# Fitting a helical minibinder to the strands of a DUF306 domain

Exposed β-strands pose a mixed chemical problem: a binder has to accommodate backbone polar groups, hydrophobic side chains and charges lying close together, while making up for the water it displaces. Here that surface belonged to a DUF306 domain-containing protein from Actinomycetes, and the binder was a helical protein of 64 residues.

Target sequence: MLIVRYEVSDGRSGEDVVLVDQKWSFGRVGGDEAPTVETDDRRVSRGALVIRDSGPGPVVFRGQRGEQARVGLVSDDGSTEWLAEGKAGNLTATARRVTFDLQDENVLSLEVEFADRGSVVERQQAAQPHLTLVPDPDDTTEQP

Starting binder: QFSEEERERLLELAFRALMTIMGPENRGEVERIMEGARQMSPAELERFVRAVQPGLRARRRAAR

In silico complex, binder last:
């Protein structure tokens, strides 16, 4: 379980709970799926930034297109992991702030809180040695 | 399933969400709802929080 605290450059701010298997997202209006926090800014992609707490652990995913965008996962020591388009970064106890800049303007800032840090650590450790045992039924039973 | 710390945090956030949705004039009803929520199983509490989220989101949108 995560708590996402956000500030949008247009003055909106808030705090959302993200349960396991839920998504929190920021993006432009008009997509297939309504984002958790929407914007009318045409520079922002639909599905620009997604936070999930599922699978091997909590991640931040960059869907924002374009080289003039920067999505940074900021560690407690101030260092930043810059996410490439279509890539995710791991949210950890020491790397839980995210910045989203367009053309040198900060568009969105996030801080992610782990409601129970020990529970998140246990799940991340349990996921490391695993195979995702996806029962893929497509071939064994089927069909033509 | 929630740890004890997760459960306490969820209950606190659910209370704040209900106060936002229902307003301060309905504090007594919010407190009665939260009394019931404190006795929910983990699965029931998860459903409760999921049921509250859309109303909070709608209230924030209406306030812009």
């Amino acid at each position: 379980m995560l708590i996402v605290r956000y500030e949008v450059s247009d003055g909106r701010s808030g705090e959302d709970v993200v349960l396991v298997d839920q998504k929190w997202s920021f993006g432009r209006v008009g997509g297939d799926e309504a984002p958790t926090v929407e914007t009318d800014d045409r520079r922002v992609s639909r599905g620009a930034l997604v936070i999930r707490d599922s699978g091997p652990g909590p991640v931040v995913f960059r869907g924002q297109r374009g080289e003039q965008a920067r999505v940074g996962l900021v560690s407690d020591d101030g260092s930043t992991e810059w996410l490439a388009e279509g890539k995710a970064g791991n949210l950890t106890a020491t790397a839980r702030r995210v910045t989203f800049d367009l053309q040198d303007e900060n568009v969105l800032s996030l801080e992610v809180e782990f409601a129970d840090r020990g529970s998140v650590v246990e799940r991340q450790q349990a996921a490391q040695p695993h195979l995702t045992l996806v029962p893929d039924p497509d071939d064994t039973t089927e069909q033509p | 399933q929630f740890s004890e710390e997760e459960r306490e945090r969820l209950l606190e956030l659910a209370f704040r969400a209900l106060m936002t949705i229902m307003g301060p004039e309905n504090r007594g009803e919010v407190e009665r709802i939260m009394e019931g929520a404190r006795q929910m199983s983990p699965a029931e509490l998860e459903r409760f929080v999921r049921a509250v989220q859309p109303g909070l989101r709608a209230r924030r949108r209406a306030a812009r």

All structures were predicted, and every binding outcome was computed from their interfaces rather than measured. Each round made one or more swaps in the baseline, the best binder up to that point, and was compared with it.

## The start of helix 1 and sites off the interface

Round 1 combined E5R, P42N and R59V. Binder E5, in helix 1, sat near the like charge of target D116, while P42 and R59 in helix 3 had no consistent target partner. The variant scored far above the starting design and became the baseline. The new arginine only grazed target A115 and D116, and N42 and V59 stayed off the interface. Charge relief or a change within helix 3 might have contributed, but no single swap could be credited.

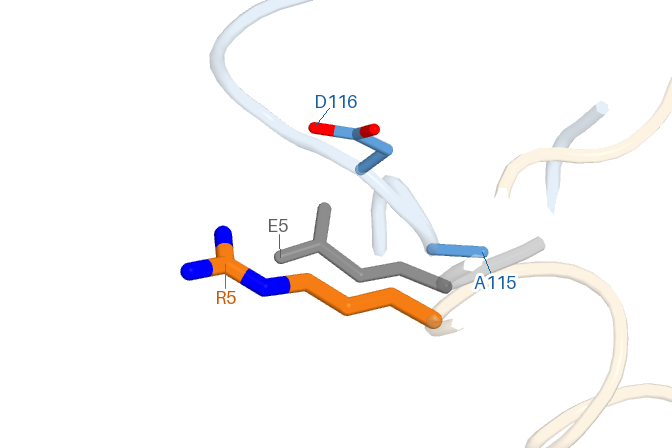
E5R beside target A115 and D116, with the old side chain in gray, the new one in orange and target residues in blue. Each close-up shows one of several predicted models, with close polar atoms joined by dashes; a bond that most other predictions lack is treated as absent in the text.

## Helix 3 against target T36

Round 2 made R57Y, replacing a helix 3 arginine that rested against target T36. Predicted affinity was much lower. The tyrosine still lay against T36, while binder R9 lost its contact with target A115. A rigid ring may have fitted less well than a flexible, charged chain, though the contacts hardly explained so large a loss.

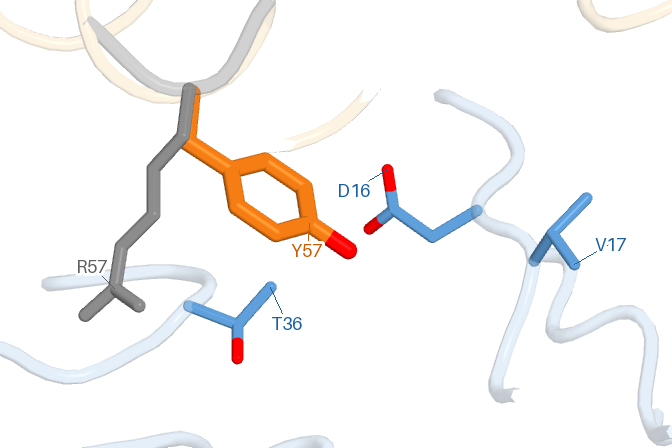
R57Y with target D16, V17 and T36, the old binder superimposed on the new pose.

In round 3, R57P replaced the same neighbor of target T36. This swap was predicted to destabilize the complex severely, and the binder could not be placed reliably. Proline lacks the amide hydrogen that a helix uses for backbone bonding, so it probably distorted helix 3 as well as removing the arginine.

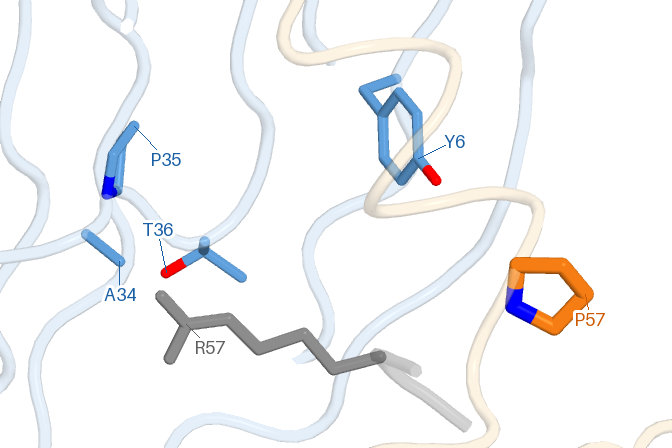
R57P near target Y6, P35 and T36, the variant overlaid on the earlier pose.

## The hydrophobic patch under helix 1

Round 4 tried L10F at a helix 1 leucine nestled against target M1 and V17. The variant was predicted to bind far worse. Phenylalanine reached the same two residues, but binder R60, over in helix 3, stopped packing against target Y6. The larger ring may have changed how the two helices sat on the target.

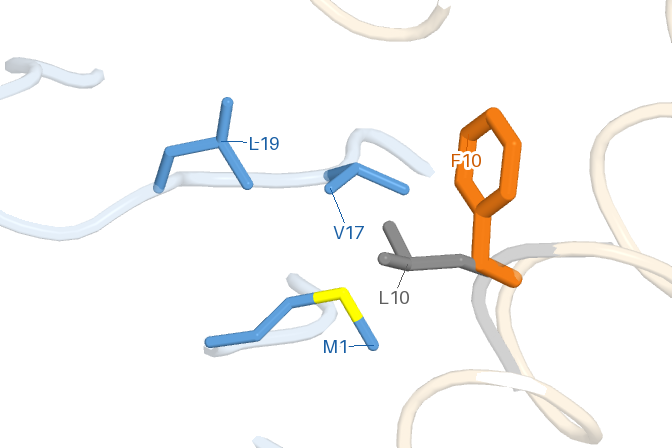
L10F among target M1, V17 and L19.

## The end of helix 3 and the acidic strands

Round 5 introduced R60I. The arginine had lain against target Y6, hydrogen-bonded to it and to the target E15 backbone, and formed a salt bridge with target D16. The design scored far below the baseline and gave no dependable binding pose. A short, branched hydrocarbon was presumably a poor match for this polar, acidic spot.

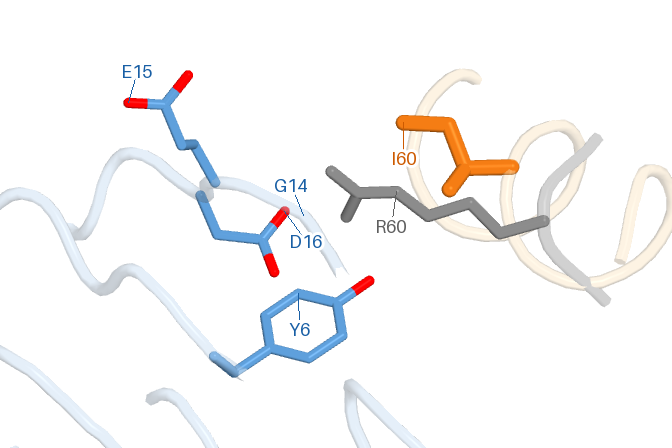
R60I with target Y6, E15 and D16, the variant overlaid on the earlier pose.

Next door, R61 leaned on target E38 and paired with its charge, and round 6 changed it with R61L. Predicted affinity was lower. Leucine preserved the packing against E38 but could not form the salt bridge, which suggested that the charge itself was useful.

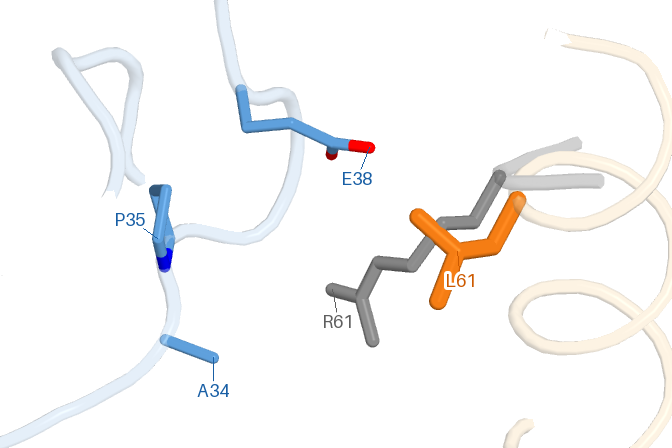
R61L near target A34, P35 and E38.

## The target strand from E15 to V17

Round 7 brought together R9K, R16L and Q53R. In helix 1, R9 touched target I3 and A115 and paired with target E113, close to the target's own R5, while binder R16 paired with target E15. In helix 3, Q53 hydrogen-bonded to target Q22 and the target V17 backbone. The combination was predicted to destabilize the complex greatly. With no trustworthy pose to inspect, the loss could not be divided among the three altered polar sites.

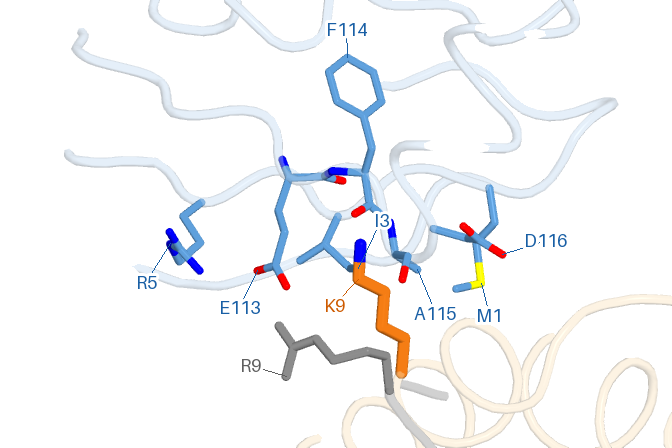
R9K near target I3, R5, E113 and A115, the variant overlaid on the earlier pose.

Round 8 made L10H, L13G and R16P along one face of helix 1. L10 had covered target M1 and V17, L13 had covered target I3, E15 and V17, and R16 had supplied a salt bridge to that same E15. The variant scored far below the baseline, and its placement was uncertain. Lost hydrophobic surface and a helix weakened by glycine and proline were both plausible, but inseparable, causes.

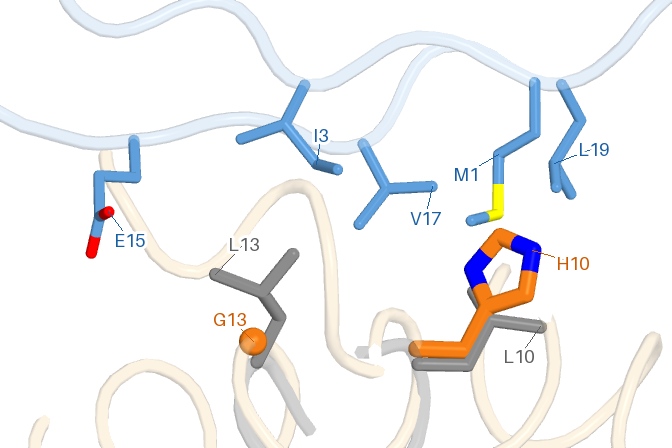
L13G and L10H with target M1, I3, E15 and V17, the variant overlaid on the earlier pose.

In round 9, L13W alone replaced the leucine lying over target I3, E15 and V17. This design was predicted to bind better and became the baseline, carrying the three round 1 swaps with it. Tryptophan gave up I3, kept the other two contacts and added a hydrogen bond to the target E15 backbone. Binder R9 also gained a salt bridge to target E15 and packing against target E113. The indole probably suited this strand because it offered both a broad nonpolar face and an NH for a backbone carbonyl.

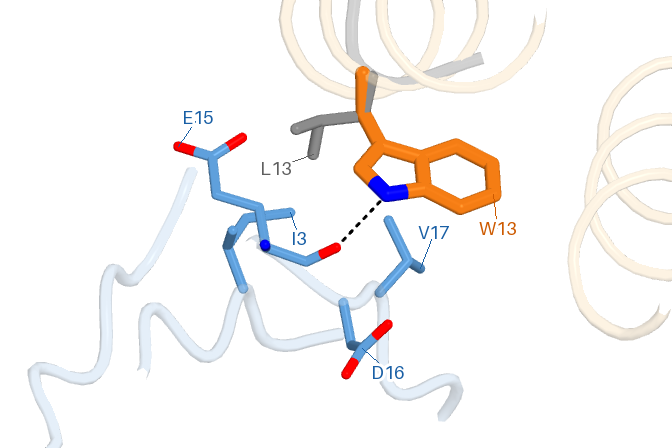
L13W against target I3, E15, D16 and V17.

Round 10 tested L56K, at a helix 3 leucine that only brushed target E15 and D16. Predicted affinity was far lower. Despite those nearby acids, the lysine found no lasting partner, and binder R60 lost its contacts with target Y6 and the target E15 backbone. Leucine may have helped seat helix 3, a role that its sparse target contacts would not reveal.

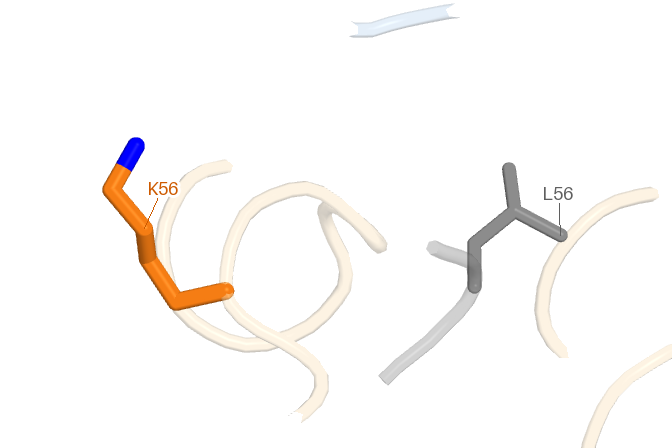
L56K, the old binder superimposed on the new pose, with no target residue near enough to draw.

Round 11 applied R60K to the arginine that engaged target Y6, D16 and the E15 backbone. The variant scored about level with the baseline, which kept R60. In place of those contacts, lysine made a hydrogen bond to the backbone of target S13. Set beside R60I, this suggested that a long, positive side chain mattered more than arginine's exact bonds. It also made the lost R60 contacts a doubtful explanation for round 10.

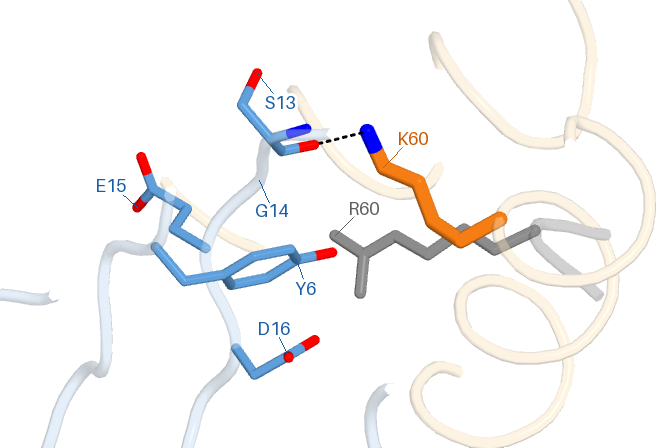
R60K with target Y6, S13, E15 and D16.

With Q53H, round 12 changed the glutamine that bridged the target's V17 backbone and Q22. The binder was predicted to bind much worse. Histidine kept the backbone bond and packed against V17, but no longer bonded to Q22. Binder W13 picked up target D16, while R9 lost its salt bridge to target E15 and its packing against target E113. Glutamine's flexible amide could apparently satisfy both partners in a way the ring could not.

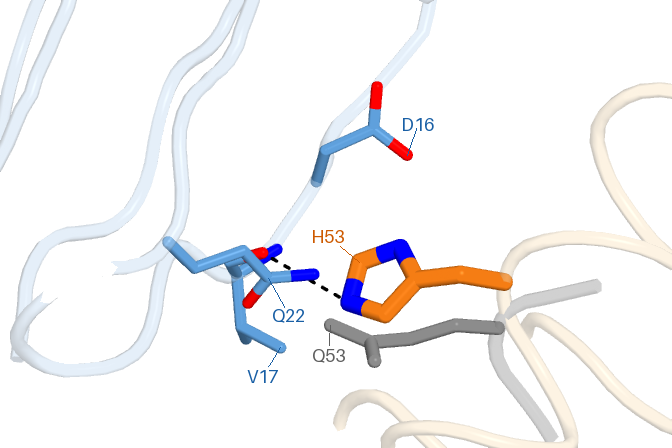
Q53H beside target D16, V17 and Q22.

## The binder's N-terminus and the target loop at D116

Round 13 combined F2A, S3T and R9S. In the binder's opening loop, F2 rested on target L19 and S3 hydrogen-bonded to target D116. R9 lay across target I3, E113 and A115, with salt bridges to E15 and E113. Together the swaps were predicted to destabilize the complex. All three replacements made only glancing contacts: A2 with target D116 and Q143, T3 with target D116, and S9 with target M1, I3 and A115. Any of the lost interactions could have been responsible.

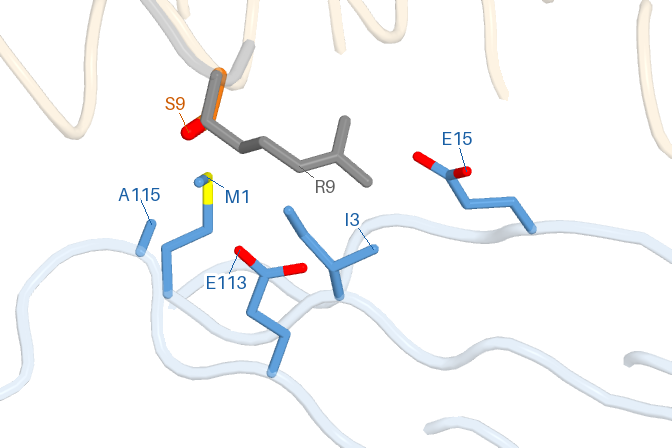
R9S with target I3, E15, E113 and A115.

Round 14 made R5E, N26G and G55V. Binder R5 had skimmed target A115, and neither N26 in a loop nor G55 in helix 3 had a regular target contact. Predicted affinity was essentially unchanged, and the baseline stayed. The restored glutamate packed against target D116 despite their like charges, while G26 and V55 found no steady partner. Binder W13 gained target D16, and R9 lost the contacts it had acquired in round 9. Unless the other swaps compensated, charge at position 5 mattered little, leaving the round 1 gain unexplained.

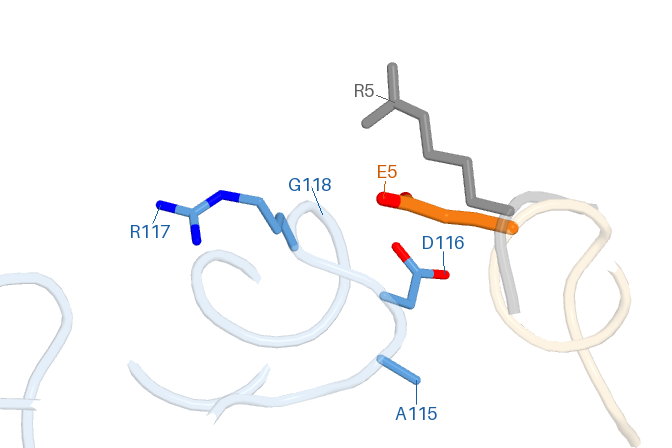
R5E beside target A115, D116, R117 and G118.

## The central strand and the target loop from L19 to Q22

Round 15 joined W13L, R50I and Q53H. W13 had covered target E15 and V17 and bonded to the E15 backbone. In helix 3, R50 had touched target L19 and paired with target D21, and Q53 had bonded to target V17 and Q22. The variant scored far below the baseline, with no reliable docked arrangement. Earlier rounds had favored both W13 and Q53 over these replacements, so the loss need not have involved R50I.

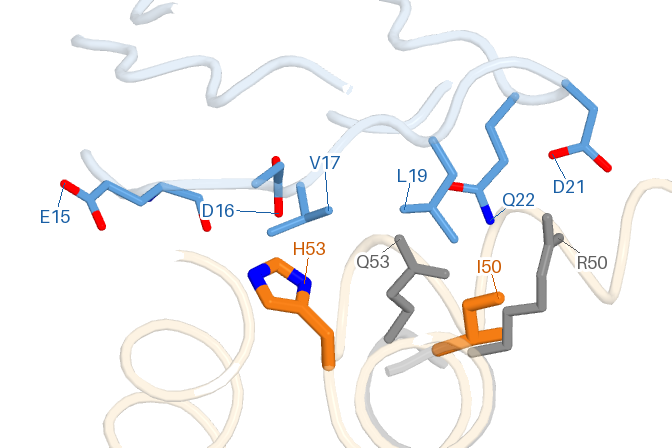
R50I and Q53H near target V17, L19, D21 and Q22, the variant overlaid on the earlier pose.

## The rim of the interface

Round 16 tried E6M, R9Y and R64E. E6, in helix 1, lay against target M1 and D116, and R9 paired with target E15 and E113. The binder's terminal R64 formed salt bridges with target E38 and D40 while touching the like-charged target R12. Predicted affinity was much lower. M6 contacted target M1 and A115, Y9 lay on target I3 and E15 and hydrogen-bonded to the latter, and binder F2 left target L19. E64 now faced the negative charge of target E38. Losing two arginines from an acidic interface was a likely cause, though neither was tested alone.

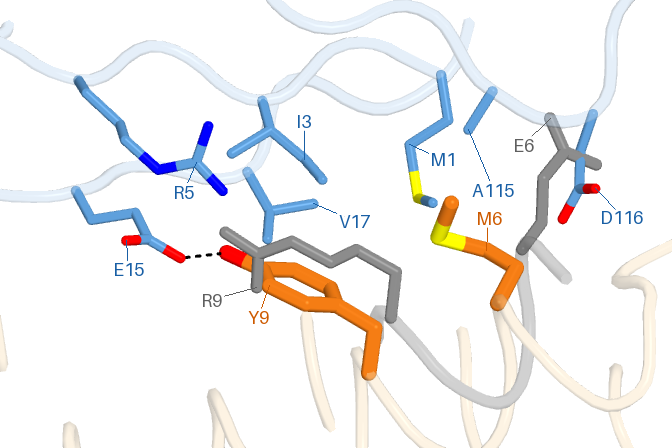
R9Y and E6M with target M1, I3, E15, A115 and D116.

In round 17, E6F by itself replaced the glutamate beside target M1 and D116. It was predicted to bind worse. The ring spread over target M1, L2, I3, E113, F114 and A115, and the binder shifted. Binder L10, E46 and V49 gained target I3, M1 and V17, respectively, but F2, S3 and R9 lost target L19, D116 and I3. The added packing seemingly failed to repay the displacement.

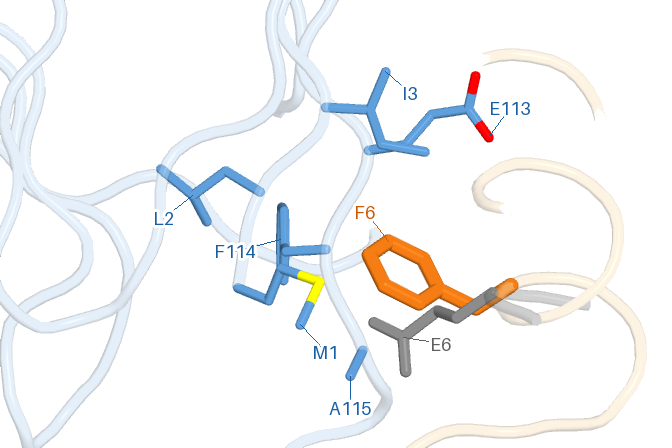
E6F among target M1, I3, E113 and A115, the old binder superimposed on the new pose.

Round 18 made R5S, where the binder's arginine had only light contact with target A115. The swap was predicted neither to stabilize nor to destabilize the complex appreciably, and it was not carried forward. Serine hydrogen-bonded to the A115 backbone, but such a peripheral bond may simply have replaced one to water.

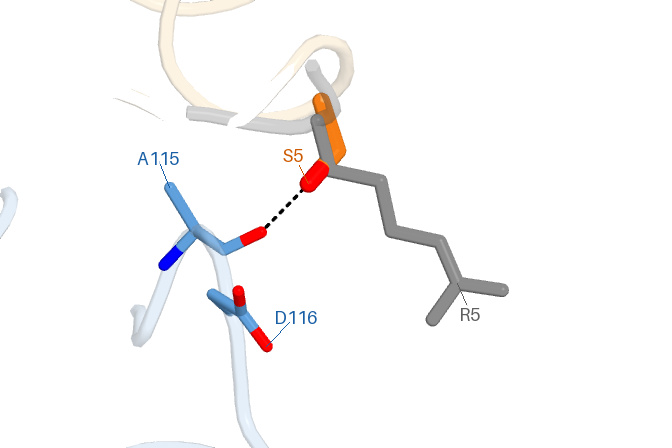
R5S next to target A115 and D116.

Round 19 applied R50M to the arginine that lay on target L19 and formed a salt bridge with target D21. The variant was predicted to bind about as well as the baseline, which was retained. Methionine kept the L19 contact without the salt bridge, suggesting that this charge pair added little.

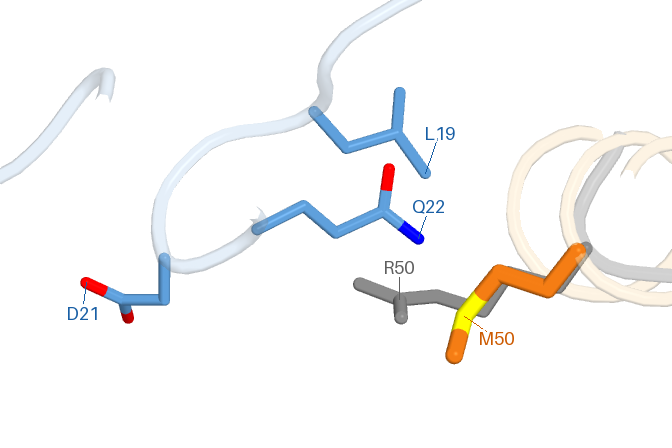
R50M with target L19, D21 and Q22.

## The whole interface

The best design was the one from round 9, which carried E5R, P42N, R59V and L13W. It scored far above the start, and its interface was predicted with confidence.

Final binder: QFSERERERLLEWAFRALMTIMGPENRGEVERIMEGARQMSNAELERFVRAVQPGLRAVRRAAR

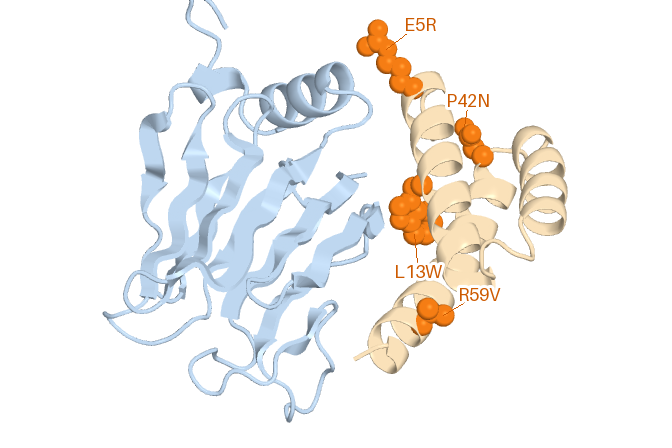
The final complex, with the target in pale blue, the binder in pale orange and side chains that differ from the start as orange spheres.

The predictions favored a binder that met the target's E15 to V17 strand with both packing and backbone hydrogen bonds. On helix 1, that meant tryptophan at position 13, with leucine preferred to phenylalanine at 10. On helix 3, it meant glutamine at 53, reaching both target V17 and Q22, supported by leucine at 56 and arginine at 57 despite their modest contacts.

Toward the target's acids, the models preferred arginine or lysine at binder position 60 and arginine at 61. R9, R16 and R64 also looked worth keeping, although they were changed only alongside other swaps. Position 5 was tolerant, and position 50 accepted methionine. The changes to avoid, by these predictions, were aromatic rings at 6, 10 and 57, lysine at 56, short hydrophobic side chains at 60 and 61, and proline in the contacting helices.